User: The target is an OsmC family peroxiredoxin from an Acidobacteriota bacterium: MDDEQGNSGAKPIELALLALGGCTGFDVITILRKMRQPVVGYDIELHAQQRSEPPRVFTHVTIKHKLSGRIKPEALEKAIHLSETRYCSVSAMIAKTAKIETTFEIIPETEAAGE
The starting nanobody is: QVQLVESGGGLVQAGGSLRLSCAASGNSGIVLPAGWYRQTPGSQRELVATIEVDGTDFAGNTNYVDSVKGRFTISGDNAKNTVYLQMSSLKPEDTAVYYCNLEVFDFSDFGDYNYWGQGTQVTVSS

A model of the two together, with the target as the first chain:
Amino acid sequence: MDDEQGNSGAKPIELALLALGGCTGFDVITILRKMRQPVVGYDIELHAQQRSEPPRVFTHVTIKHKLSGRIKPEALEKAIHLSETRYCSVSAMIAKTAKIETTFEIIPETEAAGE
Amino acid sequence: QVQLVESGGGLVQAGGSLRLSCAASGNSGIVLPAGWYRQTPGSQRELVATIEVDGTDFAGNTNYVDSVKGRFTISGDNAKNTVYLQMSSLKPEDTAVYYCNLEVFDFSDFGDYNYWGQGTQVTVSS
Repeated sequence: MDDEQGNSGAKPIELALLALGGCTGFDVITILRKMRQPVVGYDIELHAQQRSEPPRVFTHVTIKHKLSGRIKPEALEKAIHLSETRYCSVSAMIAKTAKIETTFEIIPETEAAGE
Repeated sequence: QVQLVESGGGLVQAGGSLRLSCAASGNSGIVLPAGWYRQTPGSQRELVATIEVDGTDFAGNTNYVDSVKGRFTISGDNAKNTVYLQMSSLKPEDTAVYYCNLEVFDFSDFGDYNYWGQGTQVTVSS
């Protein structure tokens, strides 16, 4: 989510990728909080491949949810699953031409905090 | 639409035990805090016990009104969509209608909904 391009020159297709991240990121954080999973940090990495010839639509998209905090892996898996089944319009449109693959990584707070 | 069916009430002698059950049907959301409340005629409904989720299970914090601590235990079984209240060492003062309450987060519309059961009578004779 914080990996937005920071300039006015962002291509329209890049904004579509960011919209996908925003949609699922909002869902996942909302659900984890309802499940009483304390999130300390949350980043979403988005990568996409495009067709080599116009129209250069996405053909493959990967989403990696990177979280820190005391979060049970099974709770995060459930949150991601529920988000994917909510069927946001951006995801539905992109999925017409691209395979979307989702992964996650949980950074243990006790190791990250180093206190 | 969630519907709650309570069971397990009845007449019991002081010192006895009962287990109340609250089964939820139609739940497609995430059950958040669950609780048991009780009410006697002419009084406000009193919180008896609550249990929170921790991730996907009823494994979070519990809270009890002082008058039942050590005697009552709230628990849940997510696989059965059921919340329980195990009542032991019952006293005549525990006589009341007991109601279960579930807060459900419905992911389809991101709504929070509170559902109540119809109540089950618990009568403790001396």
How does it sit on the target?

Reply: With each chain numbered sequentially, not by an antibody scheme, CDR3 lays F107 and F110 against the target's helices, while its D112 pairs with target K34. In CDR2, E52 and D54 form salt bridges, and the G55 backbone hydrogen-bonds to that of target M35. CDR1 adds packing through I30 and L32.

All structures and outcomes here are computed, not measured, with binding changes read from a prediction model's score for each interface.

User: Trial 1 changes the binder's L to D at position 32 and F to L at position 107. What happens?

Reply: Predicted binding is much stronger, and this becomes the working design. D32 trades packing against target K34 for a salt bridge with R36. L107 keeps target D27 and I31 but exchanges L82, S83 and R86 for T30 and Y87. An acid plausibly suits the basic patch, though neither substitution can be credited alone.

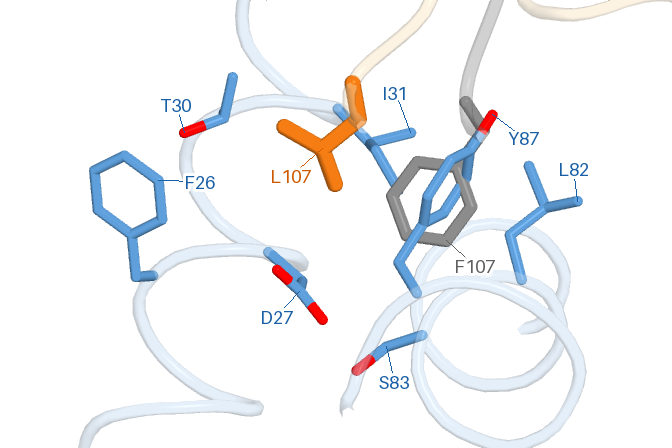
F to L at position 107, old side chain gray and new orange, with target residues including T30, I31 and Y87 in blue. The close-ups each come from a single predicted structure, whose polar contacts are dashed; the discussion ignores those that don't recur across predictions.

User: What about T to F at position 56 with F to P at position 105?

Reply: The pair is predicted to destabilize the complex greatly. T56 lies against target E74 and K78, and F105 against T30 and K34, but the variant cannot be placed reliably. Proline may distort CDR3, or phenylalanine may crowd CDR2.

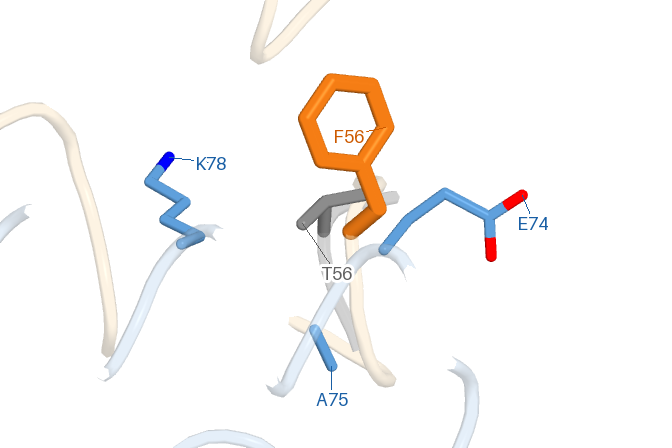
T to F at position 56, with target E74, A75 and K78.

User: And G to Y at position 55 with E to M at position 103?

Reply: That is far inferior by the score. Y55 rests against target M35 and A75, but glycine's backbone hydrogen bond disappears, as do binder E52's salt bridge and D54's bond to target Q37. Position 103 makes no lasting contact either way, so I suspect the tyrosine displaces CDR2.

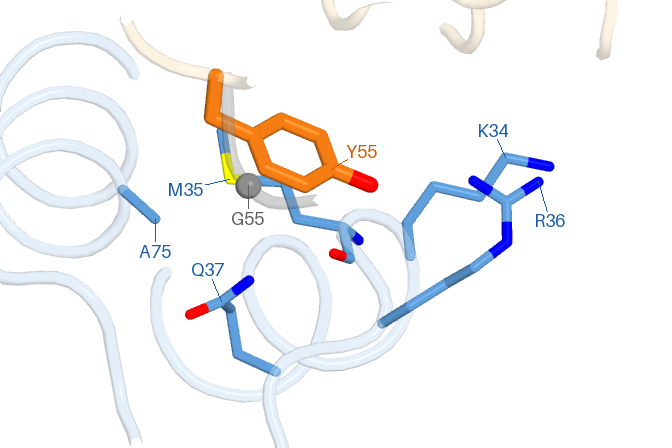
G to Y at position 55, with target M35, R36, Q37 and A75.

User: Trial 4 has E to Y at position 52 and D to Y at position 54.

Reply: These are predicted to weaken binding. Y52 still meets target R36 but has no salt bridge, and Y54 only grazes target Q37 and K72, where aspartate bonds to both. Losing two acids beside basic residues is a likely cause.

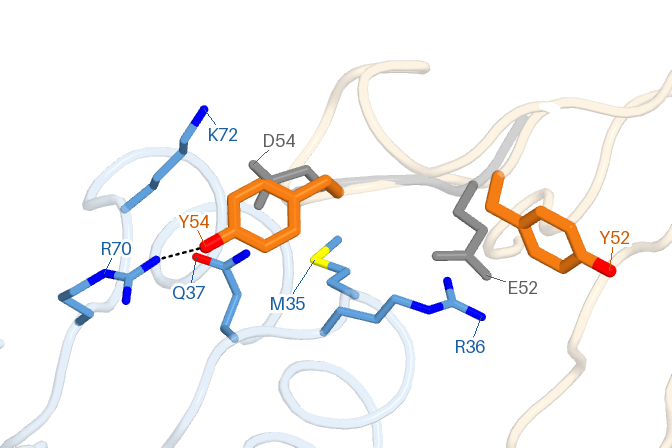
E to Y at position 52 and D to Y at position 54, with target R36, Q37 and K72.

User: What if D to Y at position 54 comes with F to Y at position 110?

Reply: Predicted binding is weaker. Y54 leans on target R36 and K72 without aspartate's polar bonds, while either ring at 110 touches target F26. That points tentatively to position 54.

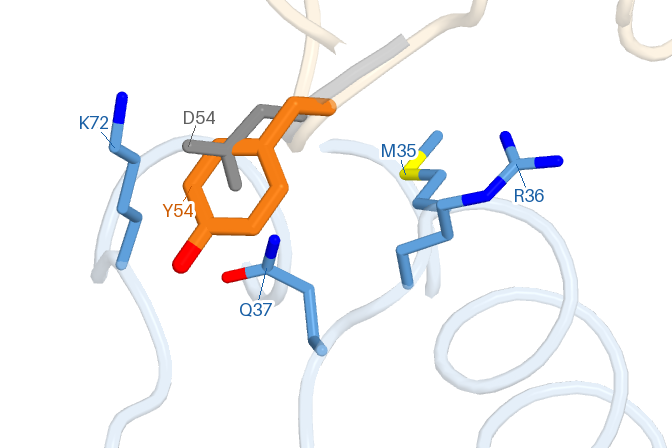
D to Y at position 54, with target R36, Q37 and K72.

User: How do G to I at position 55 and T to Q at position 56 fare?

Reply: They are predicted to be very harmful. No dependable arrangement emerges, so the new contacts are unknown. A branched side chain may prevent the close backbone approach that G55 makes to target M35.

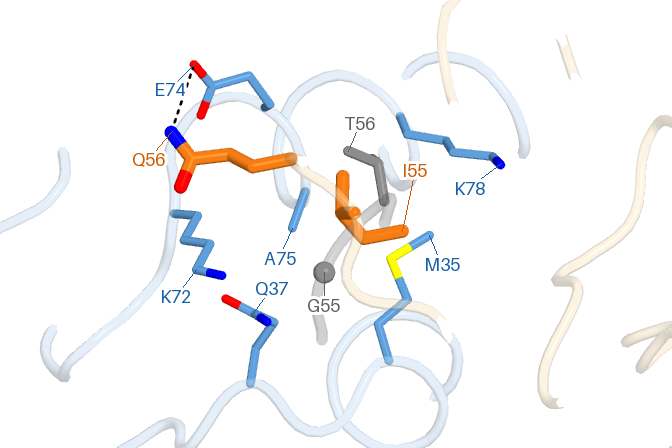
G to I at position 55 and T to Q at position 56, with target M35, E74 and K78.

User: And E to D at position 103 with F to Y at position 110?

Reply: They are predicted to be harmless but bring no gain, so the working design stays. Y110 keeps target F26 and adds T30 and a hydrogen bond to D27, while binder L107 loses those latter two partners, perhaps cancelling the benefit. Position 103 still has no stable contact.

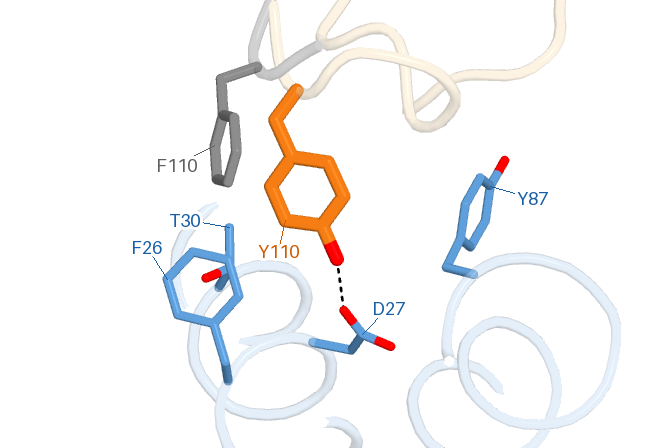
F to Y at position 110, with target F26, D27 and T30.

User: Trial 8 pairs G to R at position 29 with G to Q at position 55.

Reply: Predicted binding is much weaker. G29 only brushes target Y87, whereas G55 bonds to M35. The variant's placement is uncertain, but the result fits a need for glycine at 55.

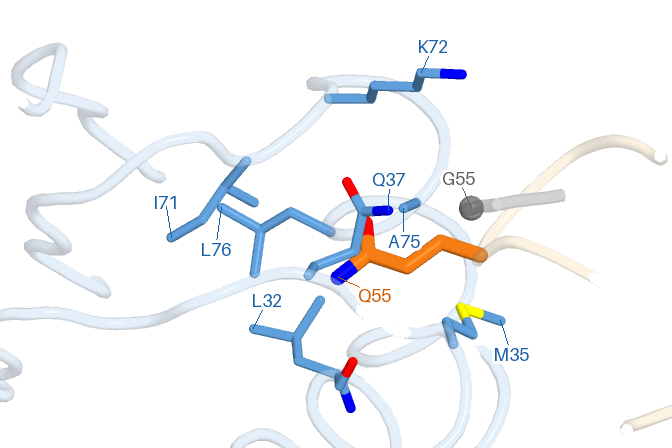
G to Q at position 55, overlaid on the earlier design's pose, with target M35, Q37 and K72.

User: What comes of D to S at position 54 and D to I at position 112?

Reply: They are predicted to destabilize the complex markedly. S54 loses the bonds to target Q37 and K72, and I112 loses the salt bridge with K34. Binder D57 picks up target K72, apparently without making up the difference.

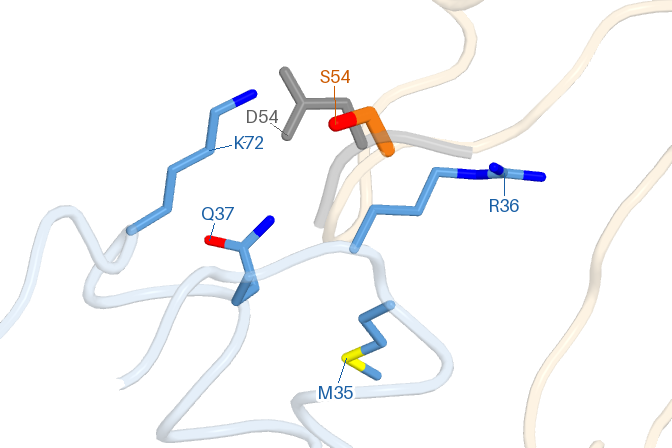
D to S at position 54, with target Q37 and K72.

User: And D to E at position 32 with G to D at position 55?

Reply: By the score, this is far inferior. The variant has no trustworthy placement to inspect. Glutamate keeps the charge that pairs with target R36, so losing glycine seems the likelier problem.

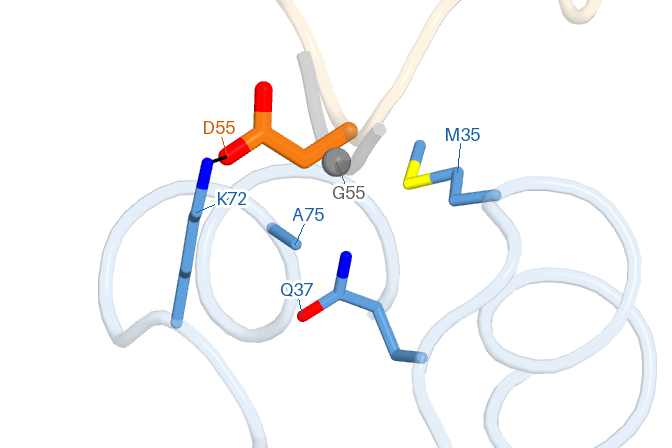
G to D at position 55, with target M35, Q37 and K72.

User: What about I to N at position 30 and D to K at position 32?

Reply: These are predicted to weaken binding sharply. I30 nestles against target I31, K34 and M35, and D32 pairs with R36. The new contacts are unresolved, but asparagine is less hydrophobic and lysine could repel the basic patch.

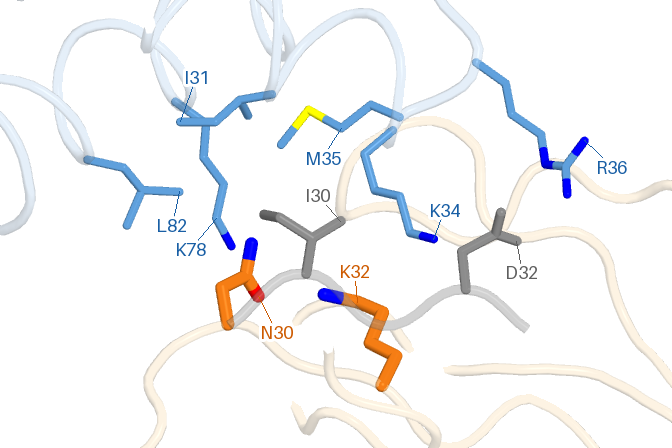
I to N at position 30 and D to K at position 32, overlaid on the earlier design's pose, with target I31, K34, M35 and R36.

User: Trial 12 makes N to R at position 27 and F to S at position 105.

Reply: The combination is predicted to be harmful. Where N27 skims target R86, R27 brings a like charge close. S105 keeps target K34 but loses T30. Repulsion and reduced packing could both contribute.

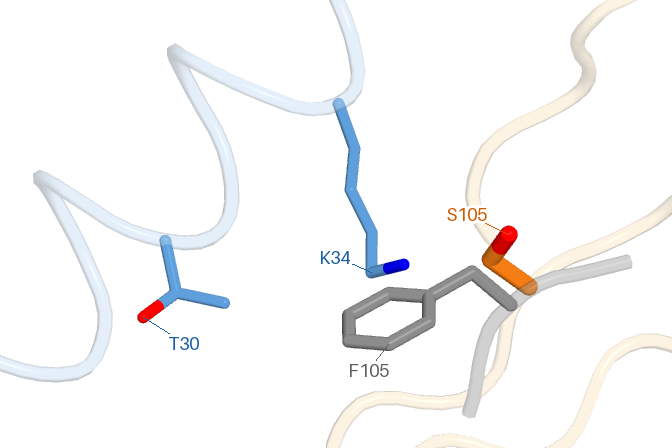
F to S at position 105, with target T30 and K34.

User: And S to Y at position 28 with F to W at position 105?

Reply: The pair is predicted to strengthen binding, and both substitutions join the working design. W105 keeps target T30 and K34 and also reaches I31, while binder D106 gains contact with target Y87. Position 28 makes only glancing contact before and after, so the larger ring at 105 is the more plausible contributor.

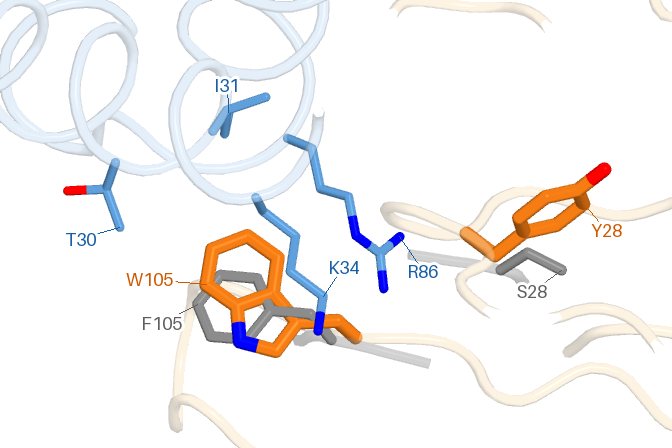
F to W at position 105 and S to Y at position 28, with target T30, I31, K34 and R86.

User: How about P to G at position 33 and T to I at position 56?

Reply: This is superior by the score and becomes the working design. I56 keeps target E74, leaves K78 and adds M35, K72 and A75. Position 33 has no persistent contact, but glycine may let CDR1 resettle. Binder N27 gains a hydrogen bond to target T85, binder D32 switches from target R36 to K34, and binder E52 lets go of R36.

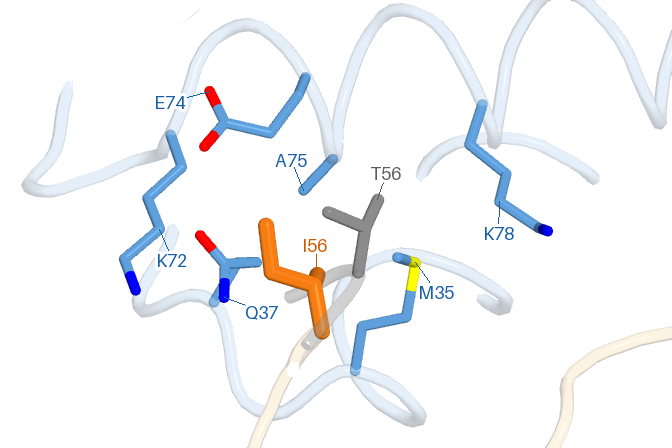
T to I at position 56, with target M35, K72, E74 and A75.

User: Trial 15 has Y to D at position 28 and D to E at position 57.

Reply: Predicted binding is weaker. Light contacts become salt bridges, D28 with target R86 and E57 with K72. However, binder N27 loses its hydrogen bonds to target T85 and R86, and E57 approaches the target's acidic E74. Those costs may outweigh the new pairings.

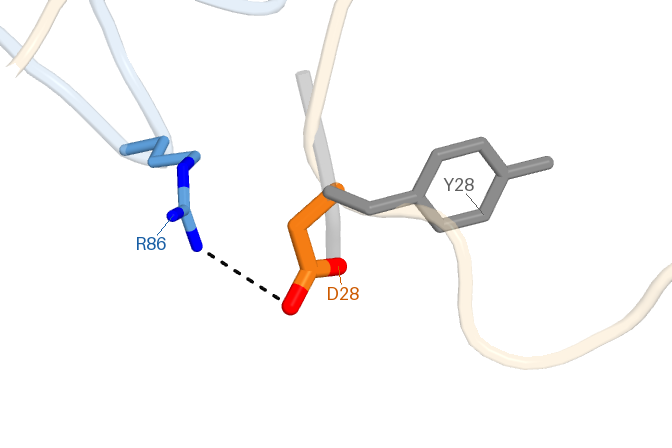
Y to D at position 28, with target R86.

User: And D to L at position 32 with D to E at position 57?

Reply: This is inferior by the score. L32 touches target K34 without aspartate's salt bridge, E57 again nears target E74, and binder N27 again loses hydrogen bonds. E57 is a shared suspect in these two trials, though it is never tested alone.

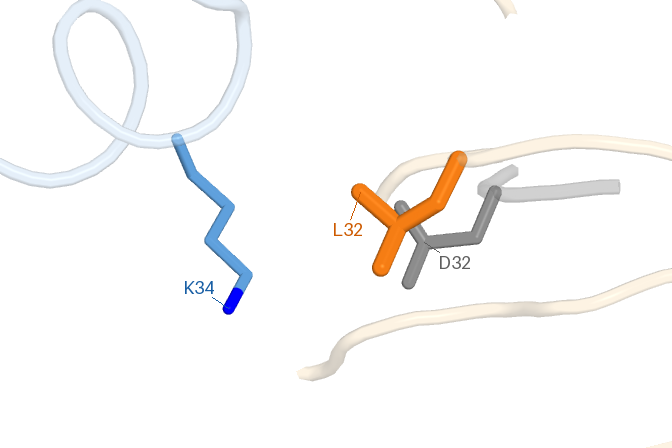
D to L at position 32, with target K34.

User: Which design is best overall?

Reply: The working design from trial 14, far superior to the start by the score, carries the new residues Y28, D32, G33, I56, W105 and L107: QVQLVESGGGLVQAGGSLRLSCAASGNYGIVDGAGWYRQTPGSQRELVATIEVDGIDFAGNTNYVDSVKGRFTISGDNAKNTVYLQMSSLKPEDTAVYYCNLEVWDLSDFGDYNYWGQGTQVTVSS

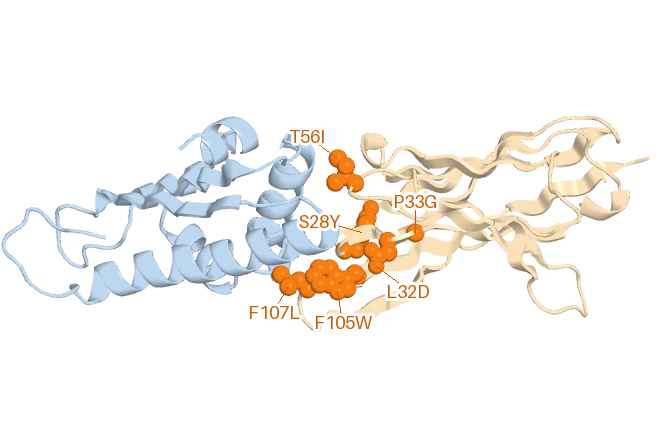
The whole final complex, target pale blue and binder pale orange, with side chains that differ from the start as orange spheres.

User: What does this target want from a binder?

Reply: The predictions favor hydrophobic side chains against its helices: I30 on target I31, M35, K78 and L82, I56 on M35 and A75, W105 on K34, and L107 on T30, I31 and Y87. Polar partners complete this confidently modelled interface, with acidic D32 and D106 pairing with target K34 and R86, and neutral N27 hydrogen-bonding to target T85 and R86.

Because substitutions come in pairs, individual preferences are inferences. The predictions favor keeping binder G55 and D54, since every variant replacing either fares worse, although neither is a main contact in the final design. They disfavor positive charge at binder positions 27 and 32, a polar residue at 30, serine or proline at 105, and glutamate at 57.